Replacements in an antibody Fv against a cupin domain protein

The target, an (S)-ureidoglycine aminohydrolase cupin domain-containing protein: MKYLITLAMSIMLSNSIALAEDVVKPAEMSKSDIAGGIYLRPDMTRVTHPDGSNALDVTNFTSSDGKYETGMYASAASNIEINQPWGVDEFFYVVSGSITLTSDDGSVMVIEAGETATIPKEWTGKWDTEGYSKIWVIYTSE

The starting Fv: VH: QVQLVQSGAEVKKPGASVKVSCKAFGYNFTSDLIHWVRQAPGQGLEWVGWILPEFGVMNYAQKFQGRVTMTRDTSISTAYMELSRLRSDDTAVYYCARDDMDGLYFDIWGQGTMVTVSS VL: DIQMTQSPSSVSASVGDRVTIACRASESISNYFNWYQQRPGKAPQLLIYAVSNLHSGVPSRFSGSGSGTDFTLTINSLQPEDFATYYCQQTLNGIYTFGGGTKLEIK

Backbone model:
């Protein structure tokens, strides 16, 4: 699987004076974040792909039920075979670089900067790149 | 032993491009940021942008967006900054500087490359 | 973009004096703030990082303080080698901005 998403939840113990509710707020990815600054955040996770190449993974938002998440991901040059289903439905927008997707029937799709793709959770194939950065959204049905 | 060594001085005419190199020694080039900073004669420091060599991810100061390109060749531990459509006010010393991946401070600086733009 | 306003632009002082240099950010930058020293004809060198932490080899006569938007560099008992230009820098969110510099000159 392409990513490990670790969610650390802090339990706030309040037993006598809990007077204010936290206001629910939107989560922004600013222009500066998208340009590359998000990868310098302390909550960034370094990921190693099966071919030994590295990636940077940052989750920006996780829904309360955990099924909907957004973030950014950058990959060094890599050639990865996806031998197990992708496992989530993923929409992404390529900020820089490009991604070559080869499906099991040999069909090829190249997603360049400024373009989007959606990967169905059932997809298997090949994911090849000379490096990229993407904005992603995932939906986890299970 | 850790150091950054830059290419030599350049003289260019307005409208041309310049490409400055920055070669890293004594550390793992791919894992740290390389920043570019310029200083016009008698003036202060101006951040141009950074590149993270392993990923080719970069972030440019807005002033330079569309005119600057930062690249690297990891096989020779070298970062590059190319500035196009040069103007006389691009005359400056251009420095490269290392920042560990934390993005907190520039601990190692190159010696600087003077770029002179004149007709 | 976050602007960094540094003051004064220059100061004349004597060996042994105490000097303070101020830097103000246009918005809160927490502790994402550094000081650099540049001697004439040389590349800048890191002096203080994260507001108050001295870089390796920096003498204890240098100190940094502040938070949020207002930051100060203090040099106690100036030495001849301290006559240089000093730059503040913010590093918030992967965007980097230097102050205009303060030139410290011998009186």
């Amino acid at each position: 699987m392409k990513y490990l998403i670790t969610l650390a939840m802090s339990i706030m113990l309040s037993n006598s004076i809990a007077l204010a509710e936290d206001v629910v707020k939107p989560a922004e990815m600013s222009k500066s974040d998208i340009a590359g600054g998000i990868y310098l955040r302390p909550d960034m996770t370094r990921v190693t792909h099966p071919d030994g190449s590295n990636a940077l993974d940052v989750t920006n938002f996780t829904s309360s039920d955990g099924k909907y998440e957004t973030g950014m991901y950058a990959s060094a040059a890599s050639n990865i075979e996806i031998n197990q289903p992708w496992g989530v439905d993923e929409f992404f927008y390529v900020v820089s670089g490009s991604i070559t997707l080869t499906s099991d029937d040999g069909s090829v799709m190249v997603i360049e900067a400024g373009e989007t793709a959606t990967i169905p959770k059932e997809w298997t194939g090949k994911w090849d790149t000379e490096g990229y950065s993407k904005i992603w959204v995932i939906y986890t049905s299970e | 032993q850790v150091q950054l060594v830059q290419s030599g001085a350049e003289v260019k005419k307005p409208g041309a491009s310049v490409k400055v190199s920055c070669k890293a020694f004594g550390y793992n080039f791919t894992s740290d940021l390389i920043h570019w900073v310029r200083q016009a004669p008698g003036q202060g420091l101006e951040w141009v942008g950074w590149i993270l060599p392993e990923f080719g991810v970069m972030n440019y100061a807005q002033k330079f967006q569309g005119r600057v390109t930062m690249t690297r060749d990891t096989s020779i531990s070298t970062a590059y900054m190319e500035l196009s459509r040069l103007r006389s006010d691009d005359t400056a010393v251009y420095y490269c500087a290392r920042d560990d991946m934390d993005g907190l401070y520039f601990d190692i600086w190159g010696q600087g490359t003077m770029v002179t733009v004149s007709s | 973009d976050i602007q960094m306003t540094q003051s004064p632009s220059s100061v004349s002082a004597s060996v042994g004096d105490r000097v303070t240099i101020a830097c103000r950010a246009s918005e809160s930058i927490s502790n994402y703030f550094n000081w650099y020293q540049q001697r004439p004809g040389k590349a800048p060198q890191l002096l203080i990082y994260a507001v108050s932490n001295l870089h390796s080899g920096v003498p204890s006569r240098f100190s940094g303080s502040g938070s949020g938007t207002d930051f100060t560099l203090t040099i106690n008992s100036l030495q001849p080698e301290d006559f240089a230009t000093y730059y503040c820098q913010q590093t918030l969110n992967g965007i980097y901005t230097f102050g205009g510099g303060t030139k410290l000159e011998i009186k």

Antibody residues are marked HC (heavy chain) or LC (light chain), and all others belong to the target. Numbering is sequential along each chain. All structures here are computed, and each change in binding is a model's judgment of the predicted interface, with nothing measured.

The site joins a largely helical stretch, including S32, A35, G36, Y39 and L40, to a strand and loop surface around R46, N54 to L56 and A74 to A76. At the start, CDR-H2 supplies most of the contacts, including a salt bridge from HC E54 to R46. The starting Fv is the first working design.

1. Problem: HC W50 rests against G36 and L40, HC F55 covers N54, A55, L56, S75 and A76, and LC Y96 grazes L40. What does HC W50L/HC F55L/LC Y96W do? Solution: The variant is a far poorer predicted binder and is dropped. It has no reliable placement on the target. Leucine probably cannot cover the surface that the two CDR-H2 aromatics do, though the larger LC side chain could also interfere.

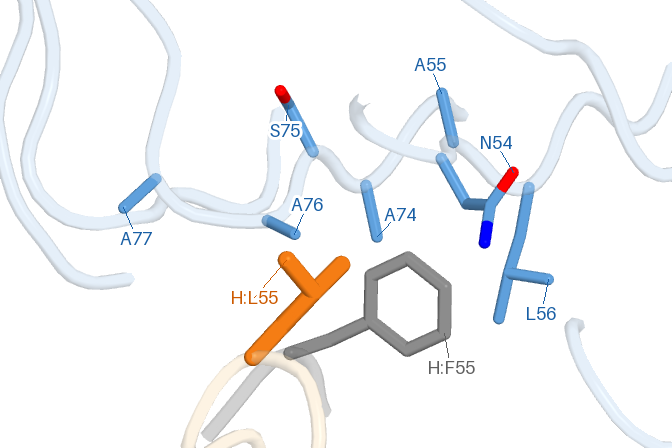
HC F55L is overlaid on the earlier pose near target N54, A55, L56 and A74 to A77, with the old side chain gray, the new one orange and target residues blue. Each close-up shows one of several predicted models, with close polar atoms joined by dashes; only those that persist from model to model count as bonds in the text.

2. Problem: LC I95, in CDR-L3, lightly touches S32. How does LC I95P fare? Solution: Predicted binding is about the same, and isoleucine stays. The proline makes no lasting contact, while HC N59 gains a hydrogen bond to the S32 backbone. These small changes may offset each other.

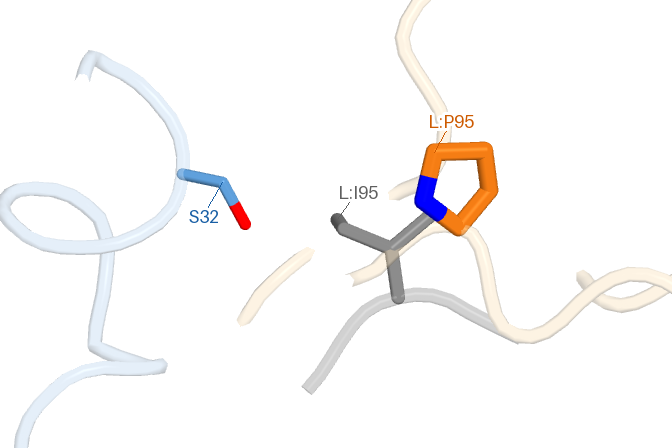
LC I95P is shown with target S32.

3. Problem: HC L33 lies against L40, HC M58 brushes A35, and LC G94 just reaches G37 and L40. What follows from HC L33R/HC M58Q/LC G94D? Solution: A much weaker binder is expected, so the working design stands. The modelled complex is uncertain. Placing charged groups beside the nonpolar L40 may cost them their surrounding water, but this step isolates no replacement.

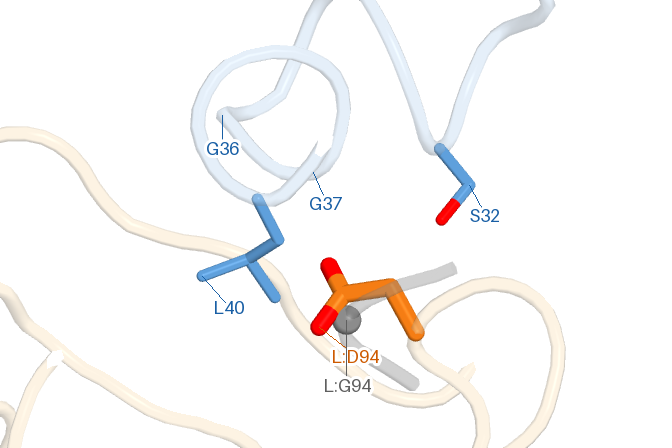
LC G94D appears with target S32, G36, G37 and L40.

4. Problem: HC L33, in CDR-H1, meets L40 leucine to leucine. What happens with HC L33Y alone? Solution: This is a poorer predicted binder and is set aside. No dependable binding position emerges. The space beside L40 may suit a compact aliphatic side chain better than a long ring with a polar tip.

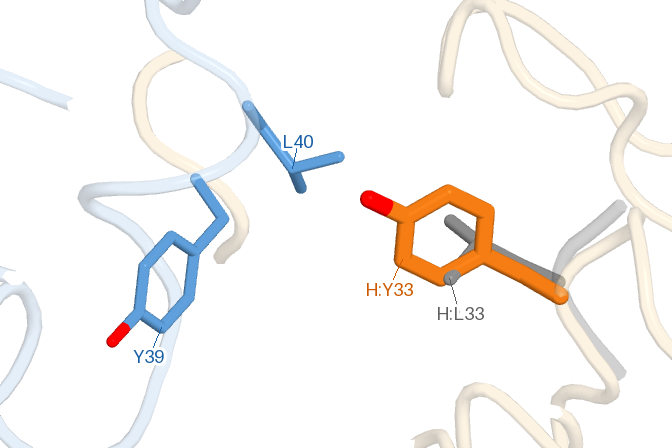
HC L33Y is drawn with target Y39 and L40.

5. Problem: HC L52 skims L56, LC N93 makes a backbone hydrogen bond with S32, and LC Y96 grazes L40. What comes of HC L52V/LC N93F/LC Y96H? Solution: The result is expected to be a far weaker binder and is not kept. Its contacts cannot be assigned with confidence. Phenylalanine might crowd S32, and the smaller, more polar histidine might be a worse partner for L40.

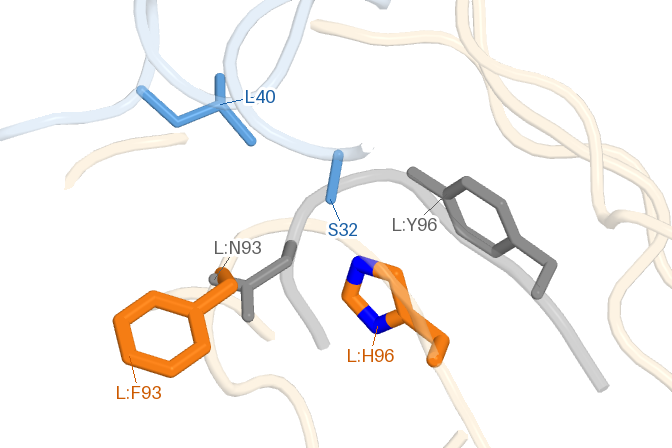
LC N93F/LC Y96H is shown with target S32 and L40.

6. Problem: HC W50 covers G36 and L40, LC N93 hydrogen-bonds to S32, and LC Y96 sits at the edge of L40. How does HC W50S/LC N93Q/LC Y96V compare? Solution: It is a much poorer predicted binder, leaving the working design unchanged. The Fv finds no convincing position. Removing two rings plausibly strips hydrophobic cover from L40, although their separate roles are unknown.

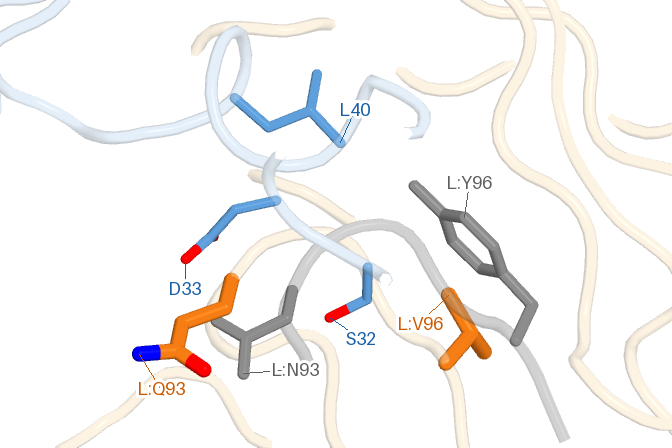
LC N93Q/LC Y96V appears with target S32, D33 and L40.

7. Problem: The ring of HC F55 lies across N54, A55, L56, S75 and A76. What is the effect of HC F55K? Solution: This replacement alone gives a far poorer predicted binder and is discarded. No reliable complex is modelled. The uncharged patch seems to favor a broad, flat side chain, which a flexible, charged lysine cannot imitate.

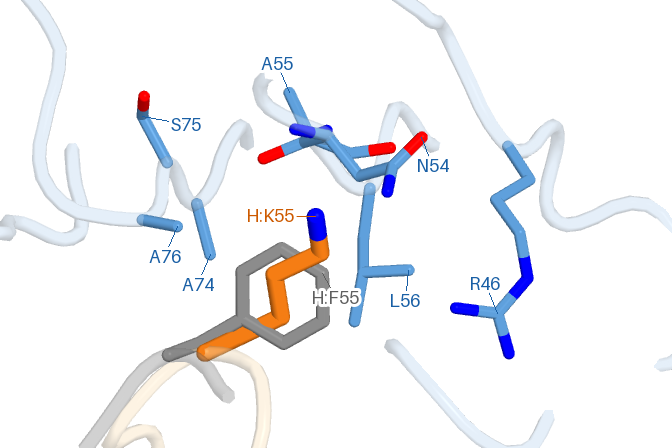
HC F55K is drawn with target R46, N54 to L56 and A74 to A76.

8. Problem: HC V57 leans on Y39, while HC D32 and LC H55 have no consistent target contact. What does HC D32Y/HC V57I/LC H55Y bring? Solution: The variant is a better predicted binder and becomes the working design. HC I57 still meets Y39, and neither new tyrosine steadily touches the target. Isoleucine's extra carbon may fit the Y39 ring more snugly, but indirect effects of the tyrosines are also possible.

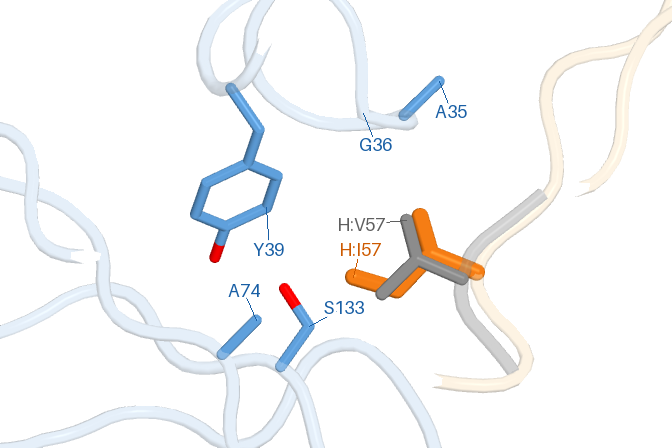
HC V57I is shown with target A35, G36, Y39, A74 and S133.

9. Problem: In this working design, LC N93 only brushes S32. What does LC N93G do? Solution: Expected binding is essentially unchanged, so asparagine remains. The glycine forms a backbone hydrogen bond with S32. Such a bond needs no side chain, but here it apparently adds too little to matter.

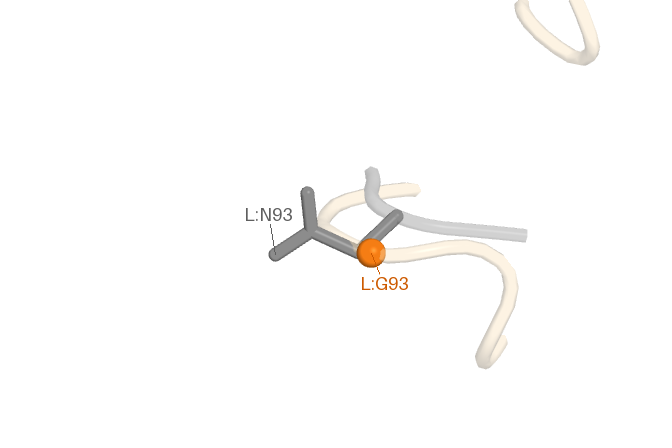
LC N93G is shown with no target residue close enough to draw.

10. Problem: HC F55 spans the patch around A55 and S75, HC D102 grazes L40, and LC Y32 just reaches P42. How does HC F55V/HC D102V/LC Y32F turn out? Solution: A far weaker binder is expected, and none of the replacements is kept. The binding geometry is unresolved. Valine is hydrophobic but probably too short to stand in for the HC F55 ring, and the other changes may add to the loss.

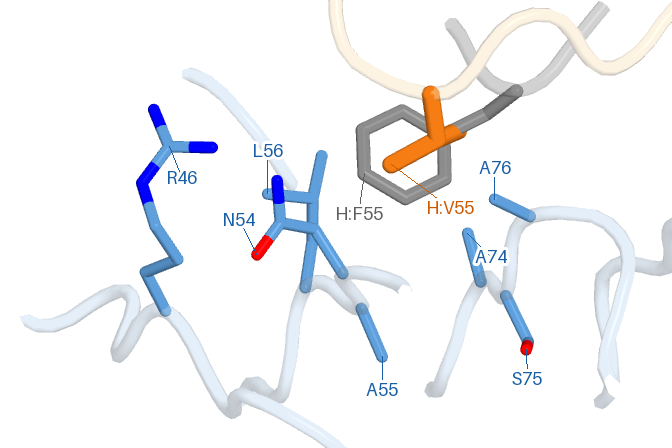
HC F55V appears with target R46, N54 to L56 and A74 to A76.

11. Problem: LC N93 makes glancing contact with S32. What happens with LC N93S? Solution: The variant is about as good a predicted binder as the working design and is not adopted. Serine touches S32 just as lightly, suggesting that the asparagine amide contributes little.

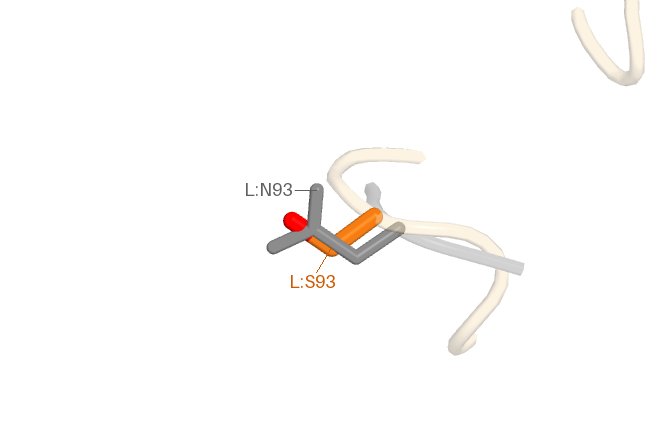
LC N93S is shown without target residues, none being near enough.

12. Problem: HC T30 has no regular target partner, HC M58 brushes A35, and LC N93 grazes S32. What results from HC T30L/HC M58T/LC N93G? Solution: This is expected to be a stronger binder, and all three replacements carry forward. LC G93 makes the backbone hydrogen bond with S32, HC T58 still only brushes A35, and HC L30 finds no stable contact. Since glycine alone changes little in step 9, the HC replacements probably contribute, alone or together with it. Their contacts do not show how.

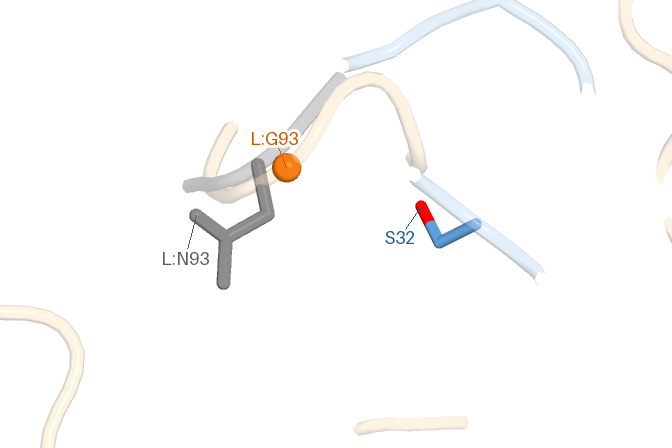
LC N93G is drawn with target S32.

13. Problem: HC E54 now lies against N54 and hydrogen-bonds to it, HC F55 covers the patch around A55, and LC G93 bonds to S32. What does HC E54Y/HC F55D/LC G93N do? Solution: It yields a far poorer predicted binder and is dropped. No trustworthy arrangement is found. Earlier working designs tolerate LC N93, so suspicion falls on CDR-H2, where a short, charged aspartate replaces the ring and the glutamate partner of N54 is removed.

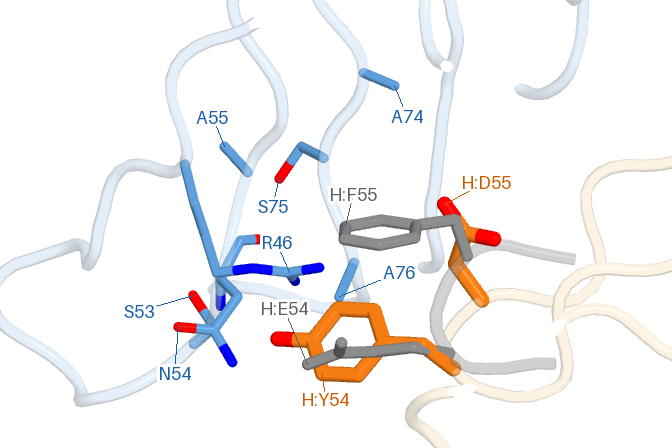
HC E54Y/HC F55D is overlaid on the earlier pose with target R46, S53 to A55 and A74 to A76.

14. Problem: HC G103, in CDR-H3, makes no sustained contact with the target. How does HC G103E fare? Solution: The variant is a better predicted binder and takes over as the working design. The glutamate has no steady contact either, but neighboring HC D102 gains a salt bridge with R46, and HC F55 extends its packing to A74. Replacing a flexible glycine may settle the loop in a shape that presents the aspartate to the arginine.

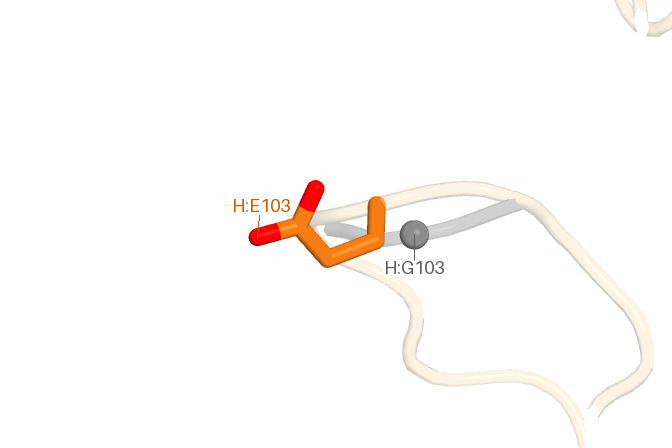
HC G103E appears with no target residue within drawing distance.

15. Problem: HC F106 in CDR-H3, and LC I29 and LC S30 in CDR-L1, all lack persistent target contacts. What follows from HC F106I/LC I29V/LC S30G? Solution: Predicted binding stays about level, and the working design is retained. The new residues do not engage the target either, which probably explains the tolerance.

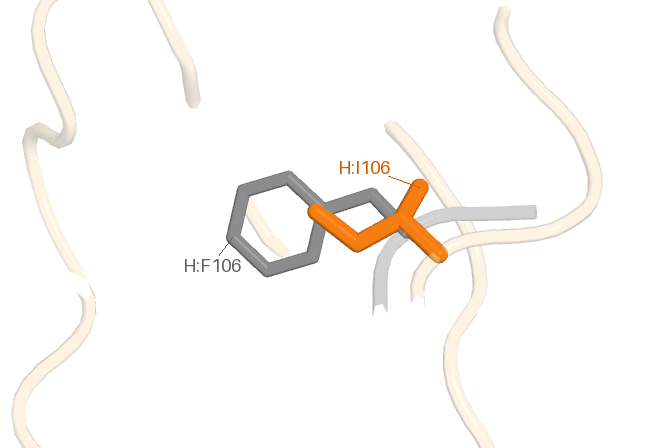
HC F106I is shown with no target residue near enough to include.

16. Problem: HC D102 pairs with R46, LC G93 hydrogen-bonds to S32, and LC G94 skims S32, G37 and L40. What is the effect of HC D102S/LC G93Q/LC G94Q? Solution: The variant is expected to be a much weaker binder and is rejected. LC Q94 settles against L40, but HC S102 and LC Q93 hold no steady contacts, and HC L104 loses its packing with L40. Serine cannot replace the charge pairing, and the glutamines may crowd the helical stretch. Either could drive the loss.

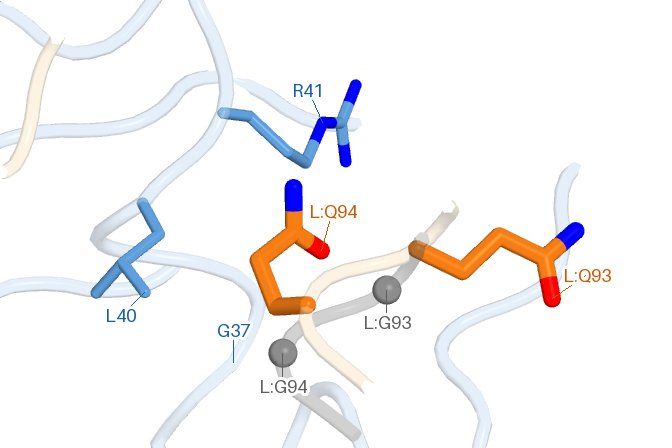
LC G93Q/LC G94Q is drawn with target G37, L40 and R41.

The best design overall comes from step 14 and is a far better predicted binder than the start, with a confidently modelled interface. It carries HC T30L/D32Y/V57I/M58T/G103E and LC H55Y/N93G.

Its sequence: VH: QVQLVQSGAEVKKPGASVKVSCKAFGYNFLSYLIHWVRQAPGQGLEWVGWILPEFGITNYAQKFQGRVTMTRDTSISTAYMELSRLRSDDTAVYYCARDDMDELYFDIWGQGTMVTVSS VL: DIQMTQSPSSVSASVGDRVTIACRASESISNYFNWYQQRPGKAPQLLIYAVSNLYSGVPSRFSGSGSGTDFTLTINSLQPEDFATYYCQQTLGGIYTFGGGTKLEIK

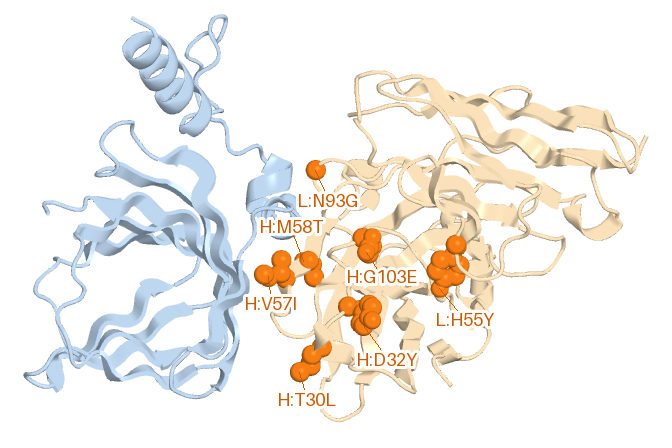
The whole final complex shows the target in pale blue and the binder in pale orange, with side chains that differ from the start as orange spheres.

The predictions favor a binder that covers two patches with mostly hydrophobic side chains. One, formed by N54 to L56 and A74 to A76, takes the aromatic ring of HC F55. The other centers on L40, surrounded by the aliphatic HC L33, HC M101 and HC L104 and the aromatic HC W50 and LC Y96. Nearby, a branched nonpolar residue at HC 57 suits Y39.

Around these patches, the predictions favor a hydrogen-bonding partner for N54 at HC 54, an acidic residue at HC 102 for R46, and a small residue at LC 93 with a backbone hydrogen bond to S32, against which LC I95 also rests. Positions without direct contact can matter too, as the preference for glutamate over glycine at HC 103 shows.

The clearest things to avoid are lysine at HC 55 and tyrosine at HC 33, each of which weakens predicted binding by itself. With less certainty, the combined replacements argue against shrinking HC W50 or HC F55, replacing LC Y96 or HC D102, putting charges at HC 33 or LC 94, and adding bulk at LC 93 and LC 94.